Reshaping an antibody surface against the bacterial protein TnpB

The target is TnpB, an accessory protein of the IS66 family of insertion sequences, from Alphaproteobacteria.

Target sequence: MLMPSQGVRILVATRPVDFRKGHDGLASMVQSALAQDPFTGTVFVFRAKRADRMKILFWDGSGLVMTYKRLEKNSFIWPAIRDGVITLNSPQFEALFAGLDWRRVRSLEPRRPAAAE

Starting antibody, heavy and light variable chains, each numbered in order from its own first residue: VH: QVQLQETGGGLVQPGASMKLSCKASGFTFTFYTLYWVRQRPGQGLEWVAWINLMDGDTDYNDKVKGRATITRDTSSNTAYLQMSSLTSEDTAVYYCARMNEALDYWGQGTTVTVSS VL: DIVLTQTPLTLPVSPGQRATISCRASQSLLYLNINLLQWYQQKPGQPPKLLVYWANKLASGVPARFSGSGSGTDFTLTIHPVEPEDFATYFCQQDYSLSDTFGGGTKLEIK

Here is the predicted structure of the unmutated complex.
């Protein structure tokens, strides 16, 4: 699976989504249930009730792309279930996607010099 | 055009098995979940089973659990419903339907009659 | 299973009048900002046809005289004005759970 581009928002829907919904049905759900625009290039990440499955939805400029992943033996480490979405940065999403603990991933922020400069 | 076509109905004896087919066209098959819904004569609609065509996940109405199997063949865009130990309670029109936001396209149905 | 109770069982109306059909769910069907309740129309010898999804959204090609409303456990399908082609049976359906259920149906009859 291609990873999202840097600078693109990555939103994880924290309440499980019904994976029975079709391709366009999930796009409609982004608009209607999450109050988000599915056609901006923002990457939407969904979990099912079973925590071993992930769907990823994004607009790539020419089409709506859906990616599906199921872990062989483990479950993804999902955010706590609540209404709405949380934002992940790219390294956190890569960890989540790999079934690792994304909460232990820190984005390297360039350390600003002390104000002496 | 989205199309769903059921086949395989007919007259069967009690205790026998049946296999129904649903051939799909006009859409990317694996992007959807496919349902079997039945309707007994003069009665309402009853969900029988669904299959997520992407990953093969399934679920069944308790009335058919243990004697029904829903499968798919992604190479032929076809889903199947097999049921065994048929009784007169299984006499119905069997529809397949596509789940998107809701069950937005339905086939014409195939009739199964269970009588001796 | 989630039980859907439709009332009335039979609704006689004249063309041009308003028809109102109710569906009550045994538990809330609200998922975030949407209610996972649908309405289907079925004419004799035909498959069901989707009319309304998520309580209040019209399916493509459905005339504006159909509307859905309600939230949580109480839902309504309204037809105004009723046209001759609308005499049919109407079913509500929920997919809030993985075990989908339908209401028992409401037959709209010419008065």
């Amino acid at each position: 699976m291609l990873m999202p581009s840097q600078g693109v928002r990555i939103l994880v829907a924290t309440r499980p989504v019904d994976f029975r919904k079709g391709h366009d049905g999930l796009a409609s759900m982004v608009q209607s249930a999450l109050a988000q625009d599915p056609f901006t290039g923002t990457v939407f990440v969904f979990r099912a009730k079973r925590a071993d499955r992930m769907k990823i939805l994004f607009w790539d400029g020419s089409g709506l792309v859906m990616t599906y992943k199921r872990l062989e033996k483990n479950s993804f480490i999902w955010p706590a279930i609540r209404d709405g979405v949380i934002t992940l940065n790219s390294p956190q999403f890569e960890a989540l996607f790999a079934g690792l603990d994304w909460r232990r991933v820190r984005s390297l922020e360039p350390r600003r010099p002390a104000a002496a400069e | 055009q989205v199309q769903l076509q059921e086949t395989g109905g007919g007259l069967v004896q009690p205790g026998a098995s049946m296999k129904l087919s649903c051939k799909a066209s006009g859409f990317t098959f694996t992007f959807y979940t496919l349902y079997w819904v039945r309707q007994r004569p003069g009665q309402g609609l009853e969900w029988v089973a669904w299959i997520n065509l992407m990953d093969g996940d399934t679920d069944y109405n308790d009335k058919v659990k243990g004697r029904a199997t829903i499968t798919r063949d992604t190479s032929s865009n076809t889903a199947y419903l097999q049921m065994s130990s048929l009784t007169s309670e299984d006499t119905a029109v069997y529809y397949c339907a596509r789940m998107n936001e809701a069950l937005d396209y339905w086939g014409q149905g195939t009739t199964v009659t269970v009588s001796s | 299973d989630i039980v859907l109770t439709q009332t009335p069982l039979t609704l006689p109306v004249s063309p041009g009048q308003r028809a109102t059909i109710s569906c009550r769910a045994s538990q809330s069907l609200l998922y975030l900002n949407i209610n996972l309740l649908q309405w289907y129309q079925q004419k004799p010898g035909q498959p069901p046809k989707l009319l309304v999804y998520w309580a209040n959204k019209l399916a493509s090609g459905v005339p504006a005289r159909f509307s859905g409303s309600g939230s949580g456990t109480d839902f309504t399908l309204t037809i105004h004005p009723v046209e001759p082609e609308d005499f049919a049976t109407y079913f509500c359906q929920q997919d809030y759970s993985l075990s989908d259920t339908f209401g028992g149906g409401t037959k709209l009859e010419i008065k």

Nothing here was measured in a laboratory: the structures and the effects on binding are all computed by a model.

The first round made four substitutions. Heavy-chain Asp55 to Asn replaced a residue that packed on and hydrogen-bonded to the target's Tyr68. Heavy-chain Glu101 to Lys changed one whose backbone bonded to the target's Lys21 while its side chain reached Ser28. Light-chain Tyr31 to Met altered a residue lying against the target's Arg15, Val17 and Met29, and light-chain Leu36 to Val one that only grazed Lys21. The variant was predicted to bind far more weakly, so the starting antibody remained the best design so far. The model found no reliable placement for it, leaving no new contacts to read. One likely factor is the positive charge of Lys101 arriving near the target's Lys21, though four changes came together.

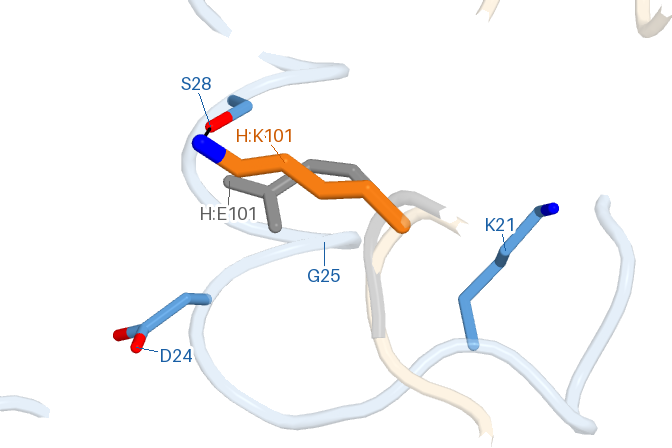
Heavy-chain Glu101 to Lys, with the old side chain in gray, the new one in orange and the target's Lys21, Asp24, Gly25 and Ser28 in blue. In every panel, a dashed line is a polar contact in that particular model; some don't hold up in repeat predictions, and the text doesn't count them.

The next round, again from the starting antibody, took heavy-chain Trp50 to Arg, heavy-chain Glu101 to Asn and light-chain Asn33 to Trp. Trp50 had packed on the target's Arg20, Glu101 had the contacts already described, and the side chain of Asn33 had hydrogen-bonded to the backbone of the target's Ala33. By the model, this version was far less likely to bind, and it was set aside. Its docking was again too uncertain to show contacts. Arg50 would put a positive charge where Trp50 had met Arg20, which may have contributed.

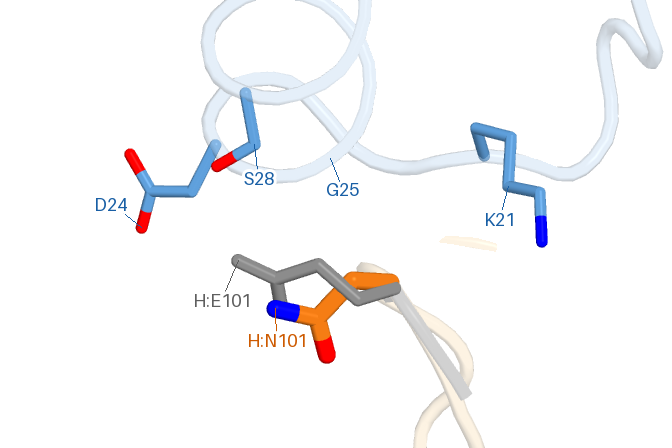
Heavy-chain Glu101 to Asn, beside the target's Lys21, Asp24, Gly25 and Ser28.

Two light-chain substitutions followed: Ile34 to Leu, at a position packed on the target's Ser32 and Ala33, and Lys57 to Leu, at one just touching Ser32. The modelled interaction stayed about as strong as before, and neither change was kept. Leu34 held the same neighbors and added Met29, while Leu57 still only brushed Ser32. Elsewhere, heavy-chain Asn100 gained a hydrogen bond to the backbone of the target's Asp24, and light-chain Asn33 lost its bond to Ala33. Ile and Leu are similar in size and greasiness, which probably explains why position 34 tolerated the exchange.

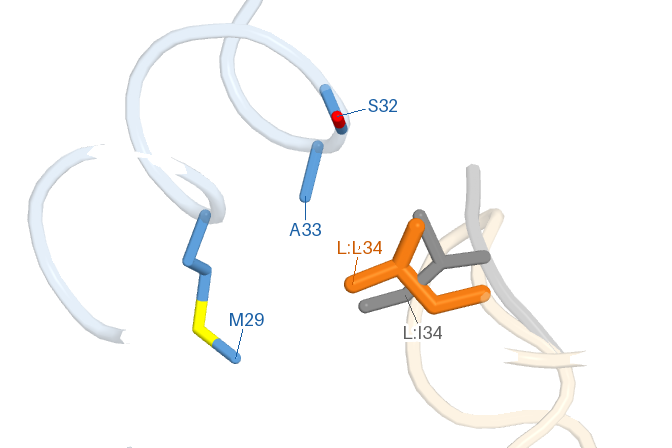
Light-chain Ile34 to Leu, near the target's Met29, Ser32 and Ala33.

Four substitutions were then tried on the starting antibody: heavy-chain Glu101 to Tyr, and light-chain Tyr31 to Phe, Ser97 to Gln and Asp100 to Gln. Light-chain Tyr31 had hydrogen-bonded through its side chain to the backbones of the target's Arg15 and Pro16. Ser97 had bonded to Arg20 through its own backbone, and Asp100 had formed a salt bridge with that same arginine. The variant came out far behind in the prediction and was dropped, with no dependable contacts to describe. Gln100 has no charge to offer Arg20, a plausible part of the loss; Phe31 also lacks the hydroxyl of Tyr.

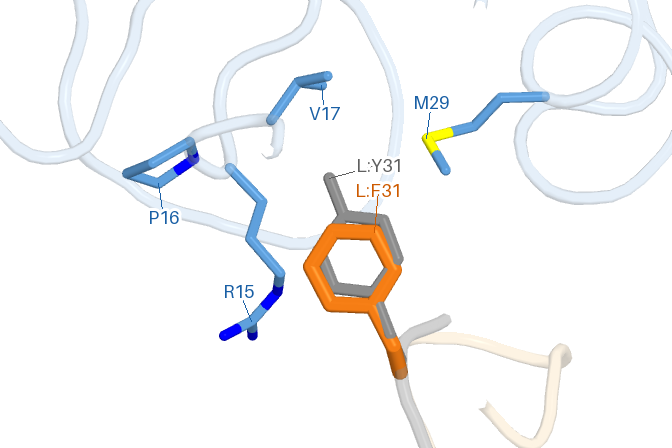
Light-chain Tyr31 to Phe, laid onto the earlier design's pose, with the target's Arg15, Pro16, Val17 and Met29.

Another round changed heavy-chain Tyr32 to Arg, heavy-chain Thr33 to Ser, light-chain Leu32 to Gln and light-chain Leu36 to Arg. Tyr32 had packed on the target's Gly22; Thr33 had packed on Arg20 and hydrogen-bonded to its backbone. Light-chain Leu32 had sat against Arg15, Ala33 and Asp83, and Leu36 had lightly touched Lys21. The changes were predicted to be very harmful together, and the starting antibody stood. No trustworthy interface emerged. Two added arginines facing a target surface already rich in positive charge may be part of the reason.

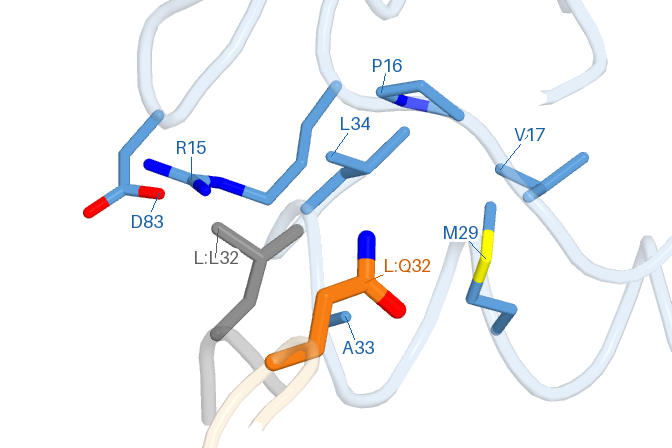
Light-chain Leu32 to Gln, with the target's Arg15, Pro16, Val17, Met29, Ala33, Leu34 and Asp83.

Heavy-chain Tyr35 to Leu and heavy-chain Glu101 to Ser were next. Tyr35 had hydrogen-bonded to the target's Arg20, and Glu101 had its bonds to Lys21 and Ser28. The pair was predicted to bind more tightly, and both substitutions were carried forward. Yet Leu35 only skimmed Arg20, and Ser101 kept just the backbone bond to Lys21. Light-chain Leu98 gained packing on the target's Asp18, while light-chain Asp95 and Ser97 lost backbone bonds to Arg20. These contacts do not explain the gain.

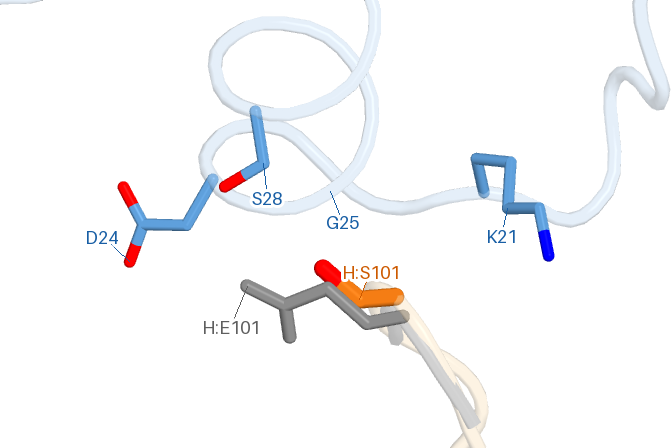
Heavy-chain Glu101 to Ser, near the target's Lys21, Asp24, Gly25 and Ser28.

On that new background, three heavy-chain residues changed: Phe31 to Ile, Asp57 to Lys and Asn100 to Lys. Phe31 had packed on the target's His23, Asp57 had paired with Arg53, and Asn100 had packed on Asp24 and hydrogen-bonded to the backbone of Gly25. The modelled interaction got weaker, so all three were discarded. Ile31 made only slight contact, Lys100 kept its packing but not its bond, and Lys57 now faced Arg53 with the same charge. Heavy-chain Asp55 also lost its contacts with Tyr68. Repulsion at position 57 is a likely contributor.

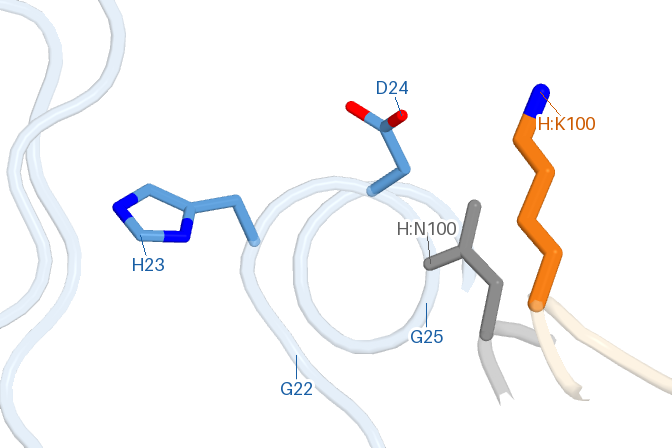
Heavy-chain Asn100 to Lys, beside the target's Gly22, His23, Asp24 and Gly25.

The light chain then received Leu32 to Thr and Leu98 to Tyr. Leu32 had packed on the target's Arg15, Ala33 and Asp83, and Leu98 on Asp18 and Arg20. The prediction barely moved, and the best design so far was left unchanged. Thr32 merely touched its old neighbors, whereas Tyr98 kept Asp18 and gained a side-chain hydrogen bond to the backbone of the target's Phe19. That new bond may have offset the thinner packing at position 32.

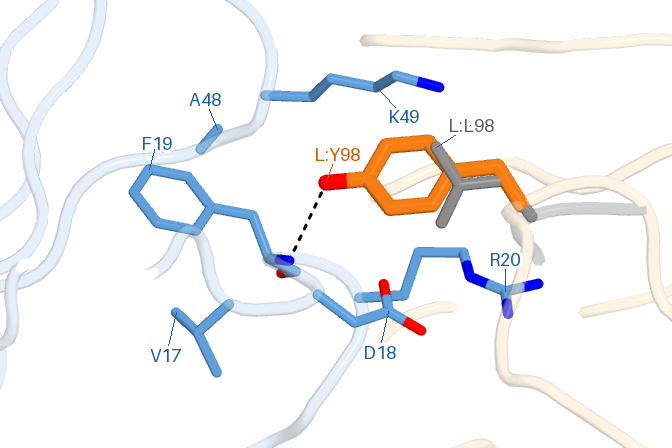
Light-chain Leu98 to Tyr, with the target's Val17, Asp18, Phe19, Arg20, Ala48 and Lys49.

A further round combined heavy-chain Phe31 to Tyr, Asn52 to Asp and Asn100 to Asp with light-chain Leu98 to Pro. Asn52 had hydrogen-bonded to the backbone of the target's Phe19; the other three had the contacts just described. This version came out ahead in the prediction, and all four substitutions were kept. Tyr31 packed on His23 and Met66 and hydrogen-bonded to the backbone of Met66. Asp52 formed a salt bridge with Lys55. Asp100 bonded to the backbones of Asp24 and Gly25, despite lying near the like-charged Asp24 side chain, while Pro98 barely met Arg20. The new charge pairing at Lys55 probably helped, but no single change can be credited.

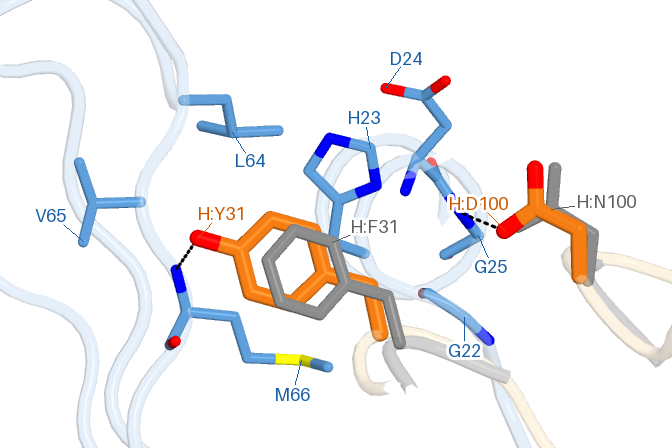
Heavy-chain Asn100 to Asp and Phe31 to Tyr, around the target's Gly22, His23, Asp24, Gly25, Leu64, Val65 and Met66.

From there, heavy-chain Met54 went to Asp, Met99 to Ser and Ser101 to Met. Met54 had packed on the target's Met66 and Tyr68, Met99 on Arg20, and Ser101 had hardly touched its surroundings. The trio was predicted to be severely harmful and was rejected, with no clear docking to inspect. Replacing two greasy methionines with polar residues plausibly cost packing.

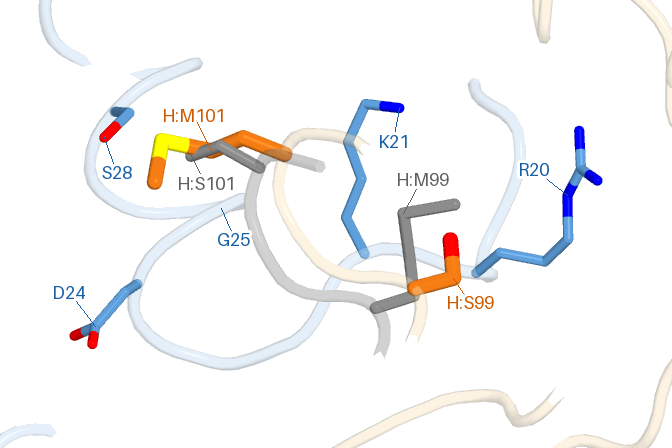
Heavy-chain Ser101 to Met and Met99 to Ser, near the target's Arg20, Lys21, Asp24, Gly25 and Ser28.

Heavy-chain Leu35 to Tyr, heavy-chain Ser101 to Ala and light-chain Leu32 to Met made up the following round. Leu35 and Ser101 had offered little contact, while light-chain Leu32 packed on the target's Arg15 and Ala33. By the model, the result was more likely to bind, and all three were adopted. Tyr35 regained its hydrogen bond to Arg20, Ala101 bonded to Lys21 through its backbone, and Met32 kept the packing of Leu. Heavy-chain Asp55 also gained a salt bridge with Arg53. The added polar and charged contacts may account for the gain, though the three changes were not separated.

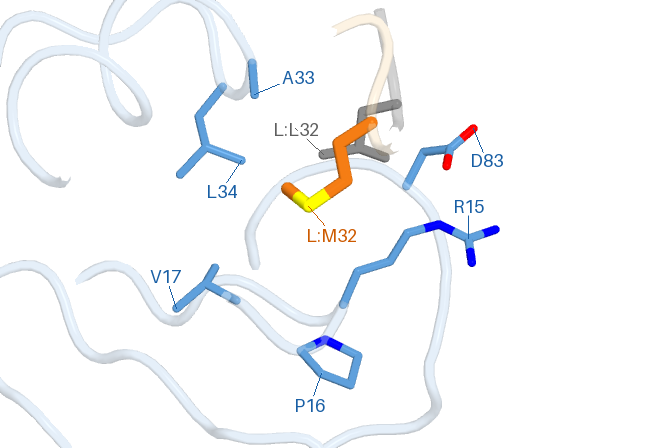
Light-chain Leu32 to Met, with the target's Arg15, Pro16, Val17, Ala33, Leu34 and Asp83.

Light-chain Trp54 to Val and Ser97 to Ala were tested on this design. Trp54 had packed on the target's Ser28 and Met29; Ser97 had bonded to Arg20 through its backbone. The pair was predicted to bind more weakly and was not retained. Val54 lost steady contact, but Ala97 preserved its bond. Heavy-chain Tyr31 also lost hydrogen bonds to His23 and Met66. The smaller side chain at position 54 is the likelier culprit.

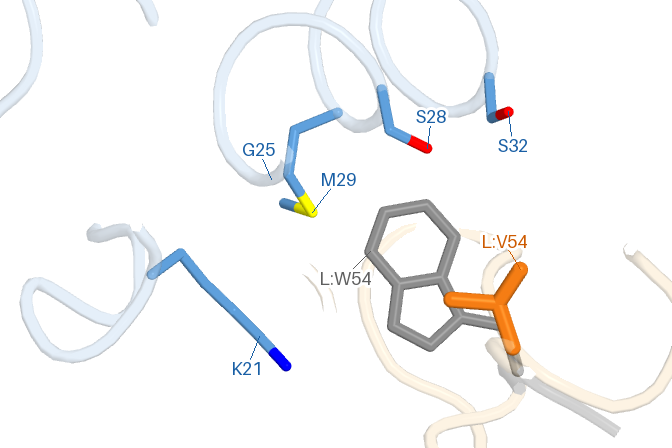
Light-chain Trp54 to Val, near the target's Lys21, Gly25, Ser28, Met29 and Ser32.

Next came heavy-chain Tyr35 to Lys, light-chain Tyr31 to Gln and light-chain Ile34 to Thr. Tyr35 had hydrogen-bonded to the target's Arg20, light-chain Tyr31 to the backbone of Pro16, and Ile34 had packed on Met29, Ser32 and Ala33. The modelled interaction became much weaker, and the previous design held. Gln31 and Thr34 found no steady partners, Lys35 sat near the like-charged Arg20, and light-chain Asp95 lost its salt bridge with Lys21. Charge repulsion and lost greasy packing both fit the decline.

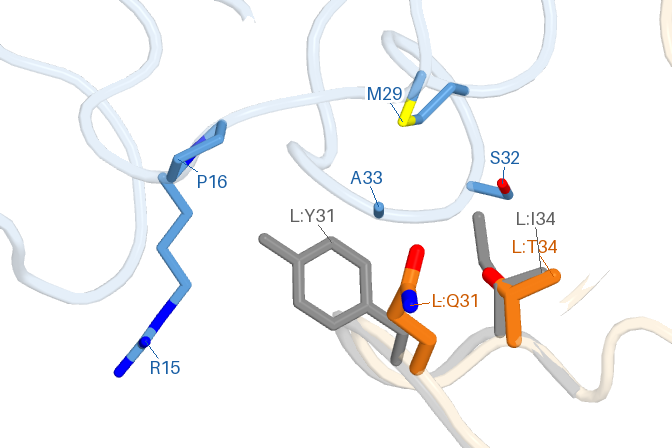
Light-chain Ile34 to Thr and Tyr31 to Gln, beside the target's Arg15, Pro16, Met29, Ser32 and Ala33.

Four heavy-chain substitutions were also tried: Tyr32 to His, Thr33 to Phe, Asp55 to Val and Met99 to Trp. Tyr32 had packed on the target's Gly22 and His23, Thr33 had bonded to the backbone of Arg20, Asp55 had engaged Arg53 and Tyr68, and Met99 had packed on Arg20. The set fell far behind in the prediction and was abandoned, without a reliable pose. Val55 cannot pair with Arg53, one probable cost among several changes.

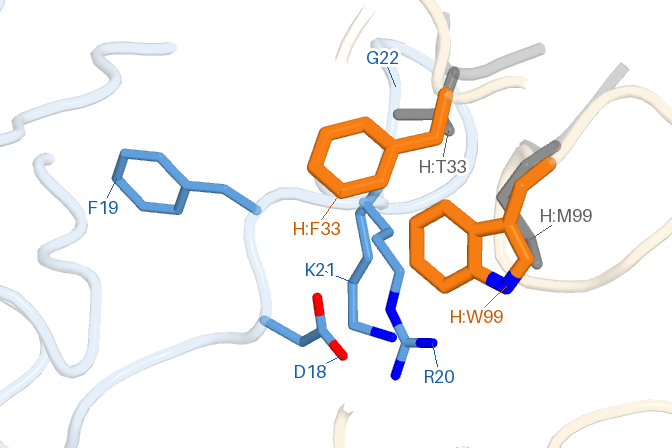
Heavy-chain Met99 to Trp and Thr33 to Phe, around the target's Asp18, Phe19, Arg20, Lys21 and Gly22.

That was the final round. The overall best is the design that regained heavy-chain Tyr35 and took on Ala101 and light-chain Met32, and it is predicted to bind far more tightly than the starting antibody.

Final antibody, heavy and light variable chains: VH: QVQLQETGGGLVQPGASMKLSCKASGFTFTYYTLYWVRQRPGQGLEWVAWIDLMDGDTDYNDKVKGRATITRDTSSNTAYLQMSSLTSEDTAVYYCARMDAALDYWGQGTTVTVSS VL: DIVLTQTPLTLPVSPGQRATISCRASQSLLYMNINLLQWYQQKPGQPPKLLVYWANKLASGVPARFSGSGSGTDFTLTIHPVEPEDFATYFCQQDYSPSDTFGGGTKLEIK

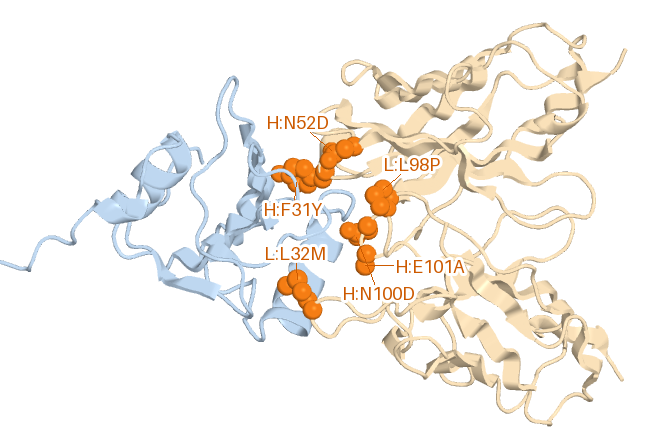
The whole final complex, with the target in pale blue, the antibody in pale orange and the side chains that differ from the start as orange spheres.

The predictions favor acidic side chains opposite this target's basic patches: heavy-chain Asp52, Asp55 and Asp57 toward Lys55 and Arg53, and light-chain Asp95 and Asp100 toward Lys21 and Arg20. Added lysine or arginine at the interface is best avoided, since every set containing one fared worse. Heavy-chain Tyr31 appears to suit the His23 and Met66 area, and Met54 and Met99 seem worth keeping for their packing. On the light chain, position 34 wants a greasy residue such as Ile or Leu, Trp54 looks valuable, and Tyr31 was never replaced without a loss, though always alongside other changes. Position 32 there accepted Leu or Met, and Thr at no clear cost. Heavy-chain position 101 did well with small Ser or Ala, while larger replacements appeared only in failing sets. Position 35 remains unsettled: both Leu and Tyr featured in improved designs, but Lys did not.